Interviewer: The target is an ASCH domain-containing protein from Bacillales.

Target sequence: MLHKMKLNERPFTDMKSGKKTIEVRLNDPKRQELSIGDRIEFRKLPELKEKIVVQVISLETFATFEAMYLAIPTQHFGDEGGSLSEMVEATYEIYSLSQEEKWGTLAIGVKLIKER

Starting minibinder sequence: GPPFTDEDIAALKDEEAFIAHFRRLRAEARQYPLGSPEFEALESRLARLKAAFREVHGRGFGPHHAD

The predicted pose of the binder on its target:
Amino acid sequence: MLHKMKLNERPFTDMKSGKKTIEVRLNDPKRQELSIGDRIEFRKLPELKEKIVVQVISLETFATFEAMYLAIPTQHFGDEGGSLSEMVEATYEIYSLSQEEKWGTLAIGVKLIKER
Amino acid sequence: GPPFTDEDIAALKDEEAFIAHFRRLRAEARQYPLGSPEFEALESRLARLKAAFREVHGRGFGPHHAD
């Protein structure tokens, strides 16, 4: 199955280069439709012109984003340039505590599918 | 919502200070039951602080918000 999602420029660039192999999301209803072996088309925000396609190779749920970042080796999240603590707080800049409690969190393991 | 405290305003001056302040408030919010008045007030304050940071600095805080 092909799913369509969006990424901000920095995580998009990191995923395209292979530096980022784990994508971080809420485990909301849209993400709950993902299965291992599915494909995701990511488009780069804000222009939505550039795209990459990845295959889902792992799906792991966590109660909190903090628990996720503690459990997964930091290098898989991309070239962050910051500490583990800064990555955790950057994630909470995107998502609220209410959203985290309602849905929980999802680590999506991805492998870039060669384009062209 | 309520006006920003002096601590909130001081934290908006510098990203490292803001992240530390935000982390403390988030930890405080977790001490209250979900949906309690205390939790809702802190979550509203956190949301307003995020928005204020974006307005002051032209971007979100943290290493993944350089767009």

Designer: All structures and binding effects discussed here are computed rather than measured.

Interviewer: What happens with Phe22Gln in the binder's helix 2 and Glu43Asp in its helix 3?

Designer: The pair is predicted to improve binding greatly and becomes the running best. Binder position 22 moves its contact from target Tyr92 to Glu89, plausibly suiting a polar amide. Binder Glu43 hydrogen-bonds to target Leu97 and Ser98, whereas the shorter aspartate only grazes them. Target Glu66 switches its salt bridge from binder Arg26 to Arg23. These mixed changes do not readily explain the gain, and neither mutation can take sole credit.

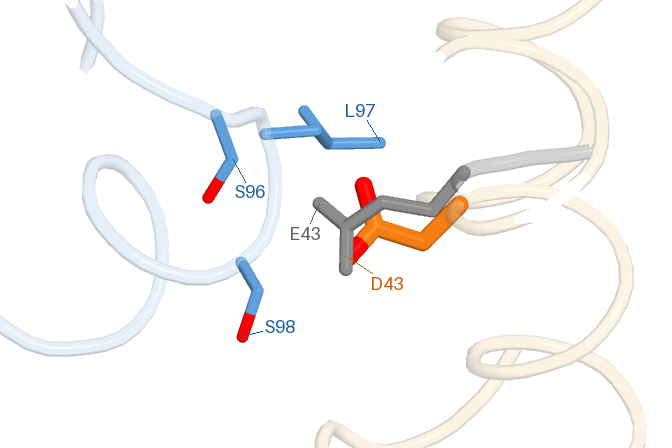
Glu43Asp beside target Ser96, Leu97 and Ser98, with the old side chain gray, the new one orange and target residues blue. In every panel, a dashed line is a polar contact in that particular model; only those that persist from model to model count as bonds in the text.

Interviewer: Building on that, what about Lys50Leu in helix 3?

Designer: It is predicted to be helpful and joins the running best. The lysine hydrogen-bonds to the backbone of target Tyr92 and rests against Glu93; leucine gives up the bond but lies against both residues. Binder Asp43 also gains hydrogen bonds to the backbone of target Leu97 and Ser98, though binder Ile19 loses some packing. A compact nonpolar side chain seems to fit this face of the target helix.

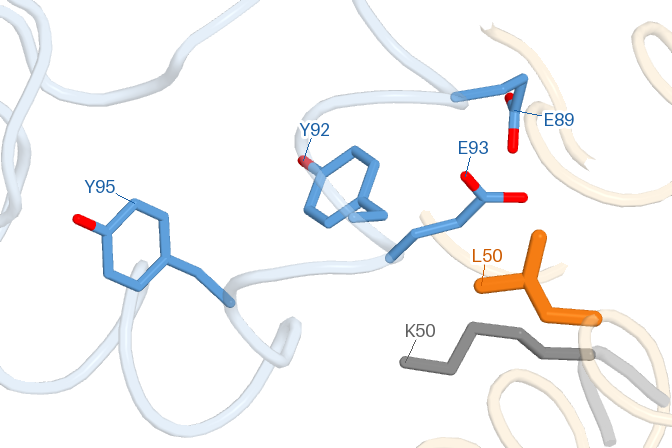
Lys50Leu with target Glu89, Tyr92, Glu93 and Tyr95.

Interviewer: How do Gly60Ser and His65Asp fare in the binder's C-terminal loop?

Designer: The calculation strongly disfavors them. Beforehand, Gly60 only brushes target Glu93 and His65 has no stable partner; afterward, the binder cannot be placed reliably. Losing glycine's flexibility or adding negative charge near an acidic surface could be responsible.

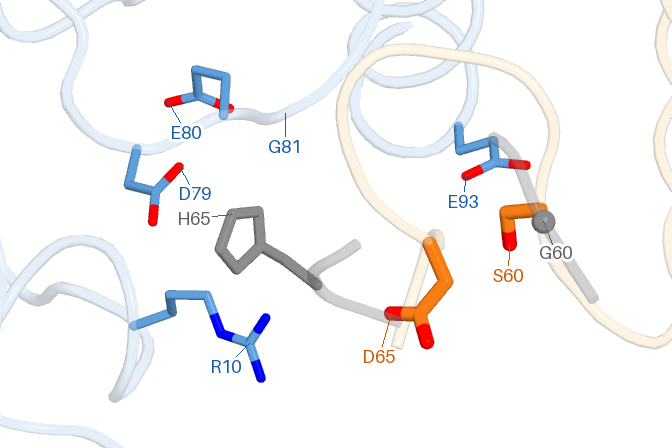
Gly60Ser and His65Asp overlaid on the earlier pose, with target Arg10, Asp79, Glu80 and Glu93.

Interviewer: And Asp43Glu with Phe61Leu, in that same loop?

Designer: This variant is predicted to impair binding. Glutamate keeps the hydrogen bonds to the target backbone and adds others to target Ser96 and Ser98. However, binder Phe61 covers target Glu89, Ala90 and Glu93, while leucine packs against Glu89 alone, retaining its backbone bond to Glu93. Binder Gln22, Leu46 and Leu50 lose contacts too, so the lost packing may outweigh the extra bonds.

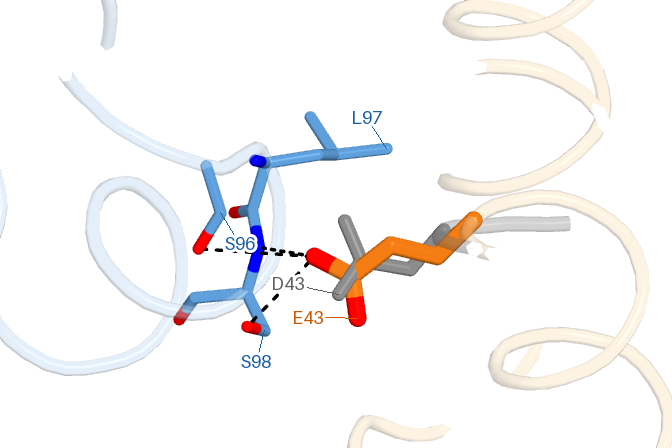
Asp43Glu beside target Ser96, Leu97 and Ser98.

Interviewer: What comes of Arg26Tyr in helix 2, together with Asp43Met?

Designer: They are predicted to be very harmful, and no dependable binding arrangement emerges. Binder Arg26 forms a salt bridge with target Glu89 and lies along Tyr92 and Leu97. Tyrosine lacks its charge, while methionine lacks the oxygens with which aspartate accepts backbone hydrogen bonds. Either loss could matter.

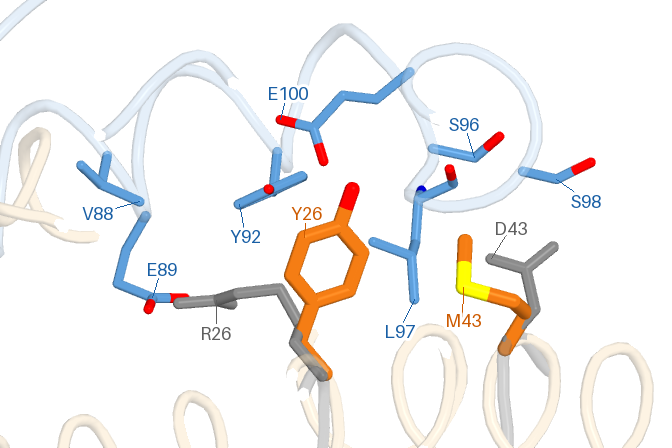
Arg26Tyr and Asp43Met superimposed on the earlier pose, with target Glu89, Tyr92, Leu97 and Ser98.

Interviewer: What does His64Phe do in the C-terminal loop?

Designer: It is predicted to be harmless, with no clear benefit, so it is not kept. Histidine just reaches target Arg10, whereas phenylalanine settles against target Asp79, Met87 and Ala90. The added packing may count for little because a loop near the chain's end is costly to hold still.

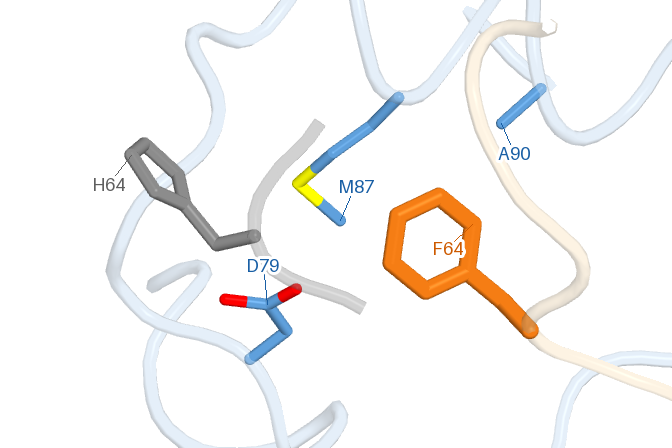
His64Phe with target Asp79, Met87 and Ala90, the old binder overlaid on the new pose.

Interviewer: How about Arg26Phe alone?

Designer: That is predicted to impair binding severely, leaving the binder's placement uncertain. A phenyl ring could in principle contact target Tyr92 and Leu97, but cannot replace the salt bridge to Glu89. The site appears to suit arginine's combination of a flexible nonpolar stem and a charged tip.

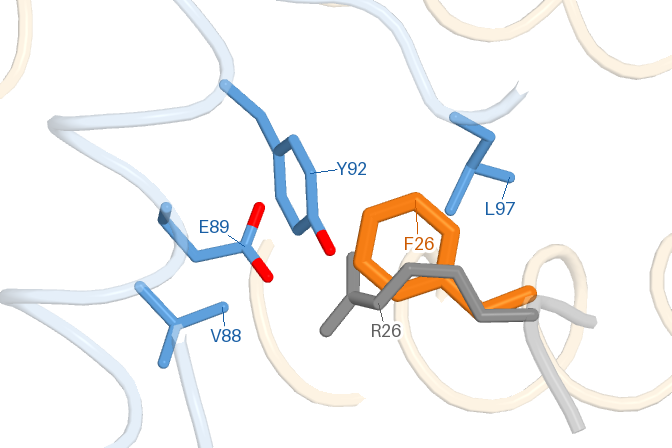
Arg26Phe with target Val88, Glu89, Tyr92 and Leu97.

Interviewer: Suppose Gln22Phe is combined with Leu50Pro?

Designer: The combination is heavily disfavored by the calculation. Binder Gln22 contacts target Glu89, and binder Leu50 contacts target Tyr92 and Glu93, but the variant yields no trustworthy complex. Proline lacks a backbone amide hydrogen and may disrupt helix 3, although its effect cannot be separated from the reversion at 22.

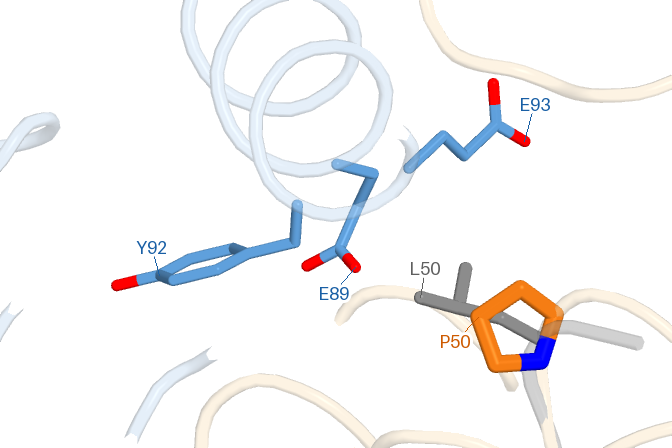
Leu50Pro mapped onto the earlier pose beside target Glu89, Tyr92 and Glu93.

Interviewer: And Leu50Phe with Phe61Leu?

Designer: Together they are predicted to be harmful. Phenylalanine at 50 touches the same target residues as leucine, Tyr92 and Glu93, so its bulk brings no new partner. Leucine at 61 loses the packing against target Glu93. Binder Gln22, Phe39 and Leu46 also shed contacts, which gains at Ile19 and Arg26 apparently fail to offset.

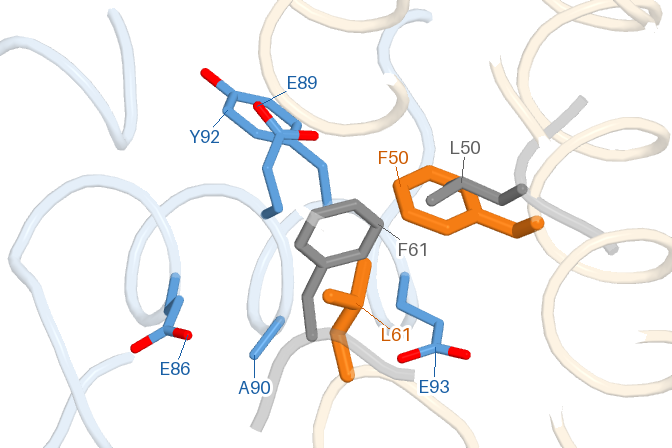
Leu50Phe and Phe61Leu with target Glu89, Ala90, Tyr92 and Glu93.

Interviewer: What is the result of Glu15Pro in helix 2 plus Asp43Arg?

Designer: The calculation disfavors it sharply and finds no convincing docking. Removing binder Glu15 might ease repulsion from target Glu86, but proline can strain a helix. Arginine, long and a hydrogen-bond donor, is also a poor substitute for aspartate at the backbone of target Leu97 and Ser98. The blame could lie with either.

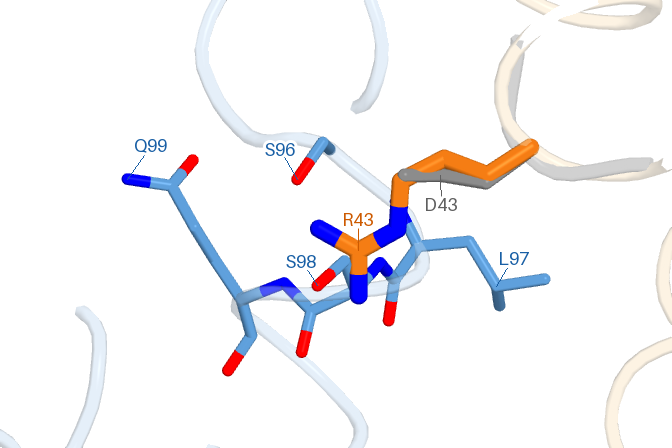
Asp43Arg overlaid on the earlier pose, with target Ser96, Leu97, Ser98 and Gln99.

Interviewer: Where does Gln22Lys come out?

Designer: It is predicted to impair binding. Lysine keeps glutamine's contact with target Glu89 and adds a salt bridge, but binder Asp43 loses its hold on target Leu97 and Ser98. A new charge pair may be worth less than the interactions lost elsewhere.

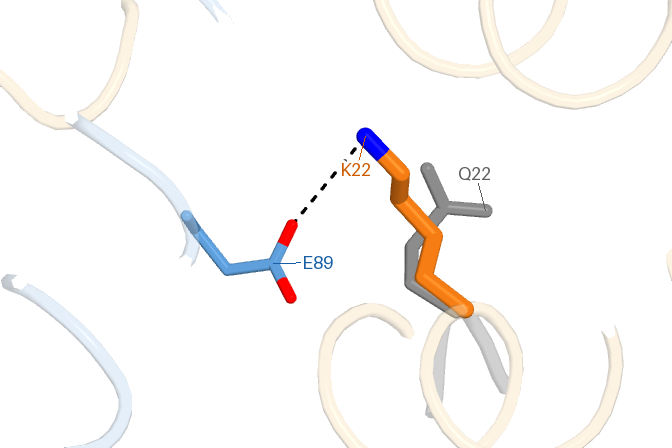
Gln22Lys next to target Glu89.

Interviewer: What about His65Tyr, near the binder's C-terminus?

Designer: The calculation is essentially indifferent, and the running best keeps histidine. That residue has no lasting contact, and tyrosine only skims target Ile94, which fits a position contributing little directly.

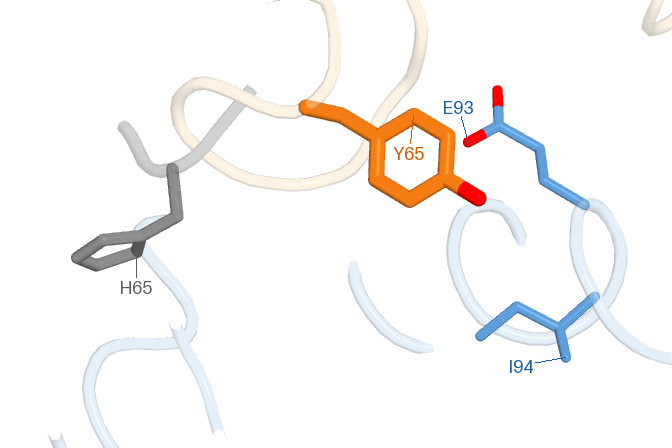
His65Tyr with target Glu93 and Ile94, the old binder superimposed on the new pose.

Interviewer: How does Phe39Leu in helix 3 compare?

Designer: It is predicted to be highly harmful. Phenylalanine spreads across target Leu97, Ser98 and Glu101, while leucine scarcely reaches the first two. A new hydrogen bond from binder Asp43 to target Ser98 does not compensate. Hydrophobicity alone seems insufficient here; the ring's breadth probably matters.

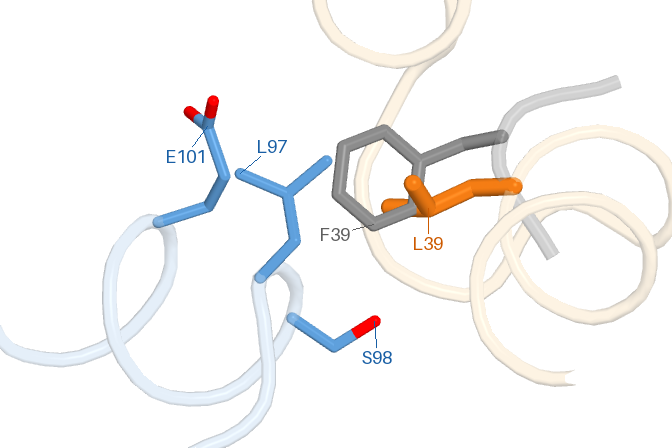
Phe39Leu with target Leu97, Ser98 and Glu101.

Interviewer: Take Leu34Lys, in the loop between helices 2 and 3, with Phe61Arg.

Designer: These mutations are predicted to impair binding greatly, and the binder shifts position. Leu34 lies against target Ser98, Glu101 and Lys102; lysine retains only Glu101, adding a hydrogen bond to its backbone. Arginine leaves the ring's patch for a salt bridge with target Glu86, and binder Leu50 loses target Tyr92. The new polar interactions appear a poor exchange for broad packing.

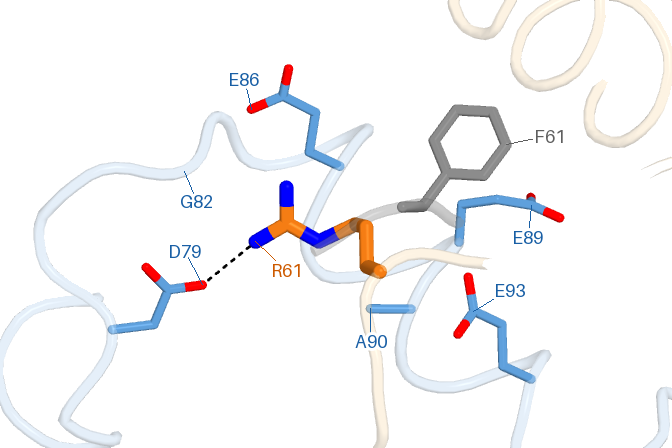
Phe61Arg with target Glu86, Glu89, Ala90 and Glu93.

Interviewer: What if Arg26Phe is paired with Leu46Phe in helix 3?

Designer: This variant is strongly disfavored by the calculation, with no reliable bound structure. Binder Leu46 normally touches target Leu97, and a ring might crowd that spot. But Arg26Phe alone has a similar effect, so this says little about position 46.

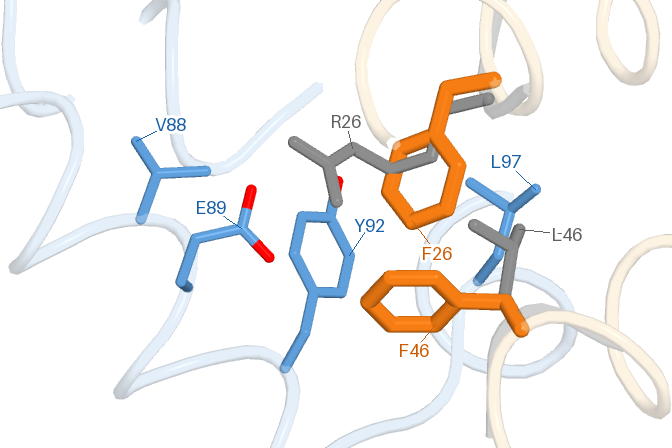
Arg26Phe and Leu46Phe placed on the earlier pose, with target Glu89, Tyr92 and Leu97.

Interviewer: And His65Lys?

Designer: It is predicted to be very harmful, and the binding geometry becomes uncertain. The contacts do not explain this, since the histidine has no consistent target partner and tyrosine is tolerated there.

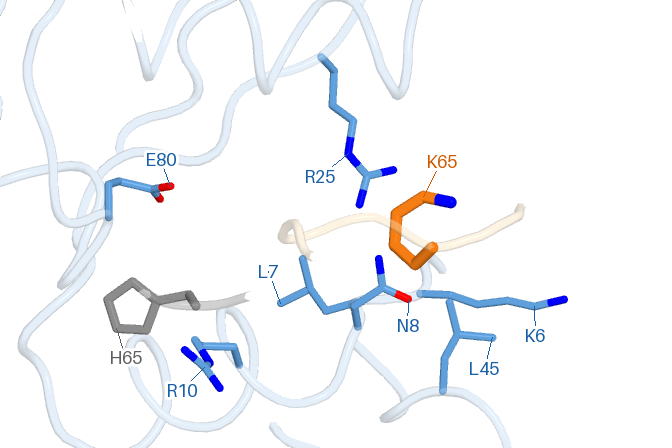
His65Lys overlaid on the earlier pose, with target Lys6, Arg10, Arg25 and Glu80.

Interviewer: What does Phe61Leu do by itself?

Designer: The calculation disfavors it. Leucine keeps the contact with target Glu89 and the backbone bond to Glu93, but loses the ring's packing against Ala90 and Glu93, while other contacts reshuffle. This mutation could therefore account for the setback in both earlier pairs containing it, leaving Asp43Glu and Leu50Phe unresolved.

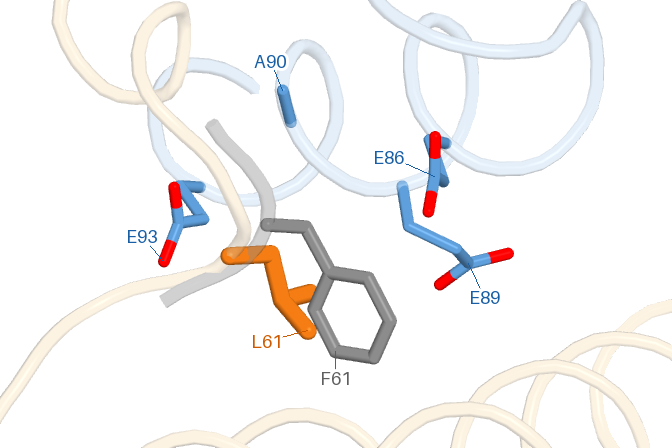
Phe61Leu with target Glu86, Glu89, Ala90 and Glu93.

Interviewer: How does Arg30Val in helix 2 fare?

Designer: It is predicted to impair binding drastically. Arginine hydrogen-bonds to target Tyr92 and forms salt bridges with Glu100 and Glu101; with valine, no well-defined complex appears. Valine is short, uncharged and less comfortable in a helix, all plausible contributors.

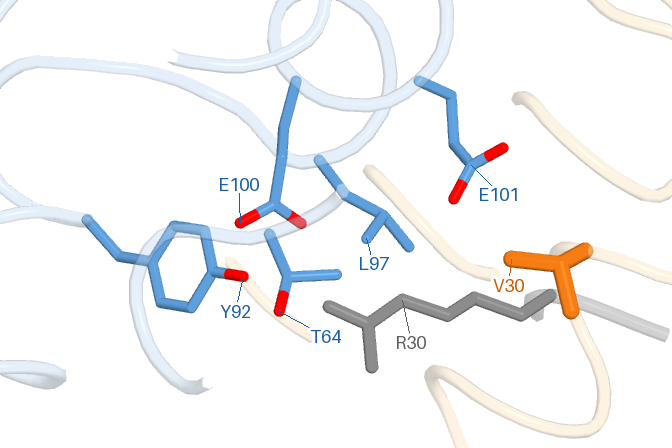
Arg30Val with target Tyr92, Leu97, Glu100 and Glu101.

Interviewer: What about Glu40Arg in helix 3?

Designer: The calculation weighs heavily against it and cannot position the binder with confidence. The glutamate makes only glancing contact with target Ser98, so direct contacts offer no explanation. The charge reversal might disturb the binder itself.

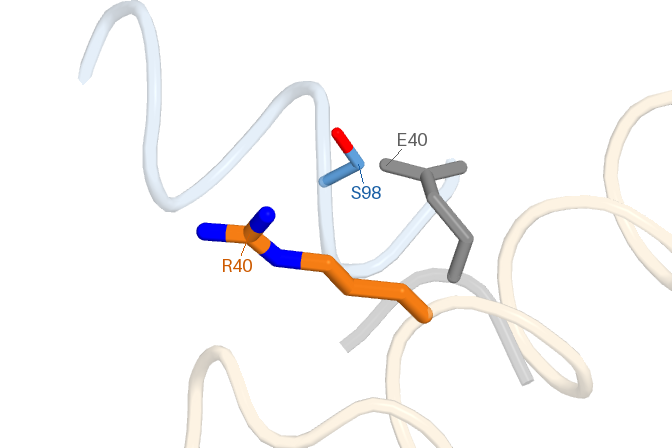
Glu40Arg beside target Ser98.

Interviewer: Which design is best overall?

Designer: The one carrying Phe22Gln, Glu43Asp and Lys50Leu, which is predicted to bind far better than the starting design.

Final sequence: GPPFTDEDIAALKDEEAFIAHQRRLRAEARQYPLGSPEFEALDSRLARLLAAFREVHGRGFGPHHAD

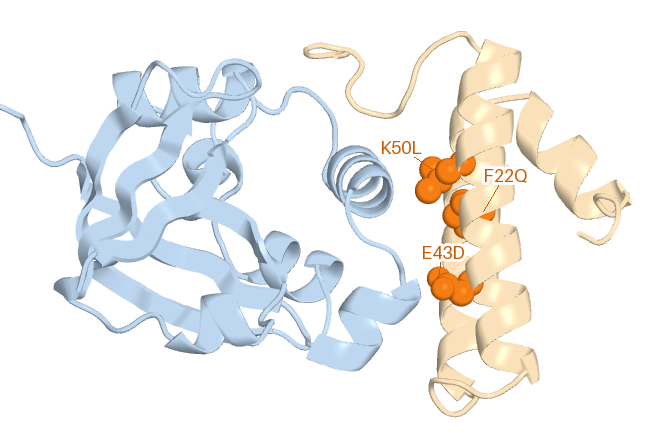
The whole final complex, with the target pale blue, the binder pale orange and side chains that differ from the start as orange spheres.

Interviewer: So what does this target want from a binder?

Designer: The predictions favor close packing around target Tyr92 and Leu97, with arginines reaching the surrounding glutamates. On the binder's helix 2, that means Arg26 for target Glu89 and Arg30 for target Tyr92, Glu100 and Glu101. Binder Arg23 also pairs with target Glu66, though no variant tests it, and glutamine is preferred to lysine at binder position 22.

They also favor aromatic rings over leucine at binder positions 39 and 61, and leucine over lysine at 50. Binder Leu34 and Leu46 add nonpolar packing, and Asp43 accepts hydrogen bonds from the target backbone, although these three are only changed in pairs.

The predictions argue against aromatic or small nonpolar replacements for the tested arginines and, less directly, against prolines in the helices. Nor do they reward adding positive charge simply because the site is acidic: every variant introducing lysine or arginine is disfavored. Even binder positions 40 and 65, which have little contact with the target, are predicted to do best with their charge unchanged.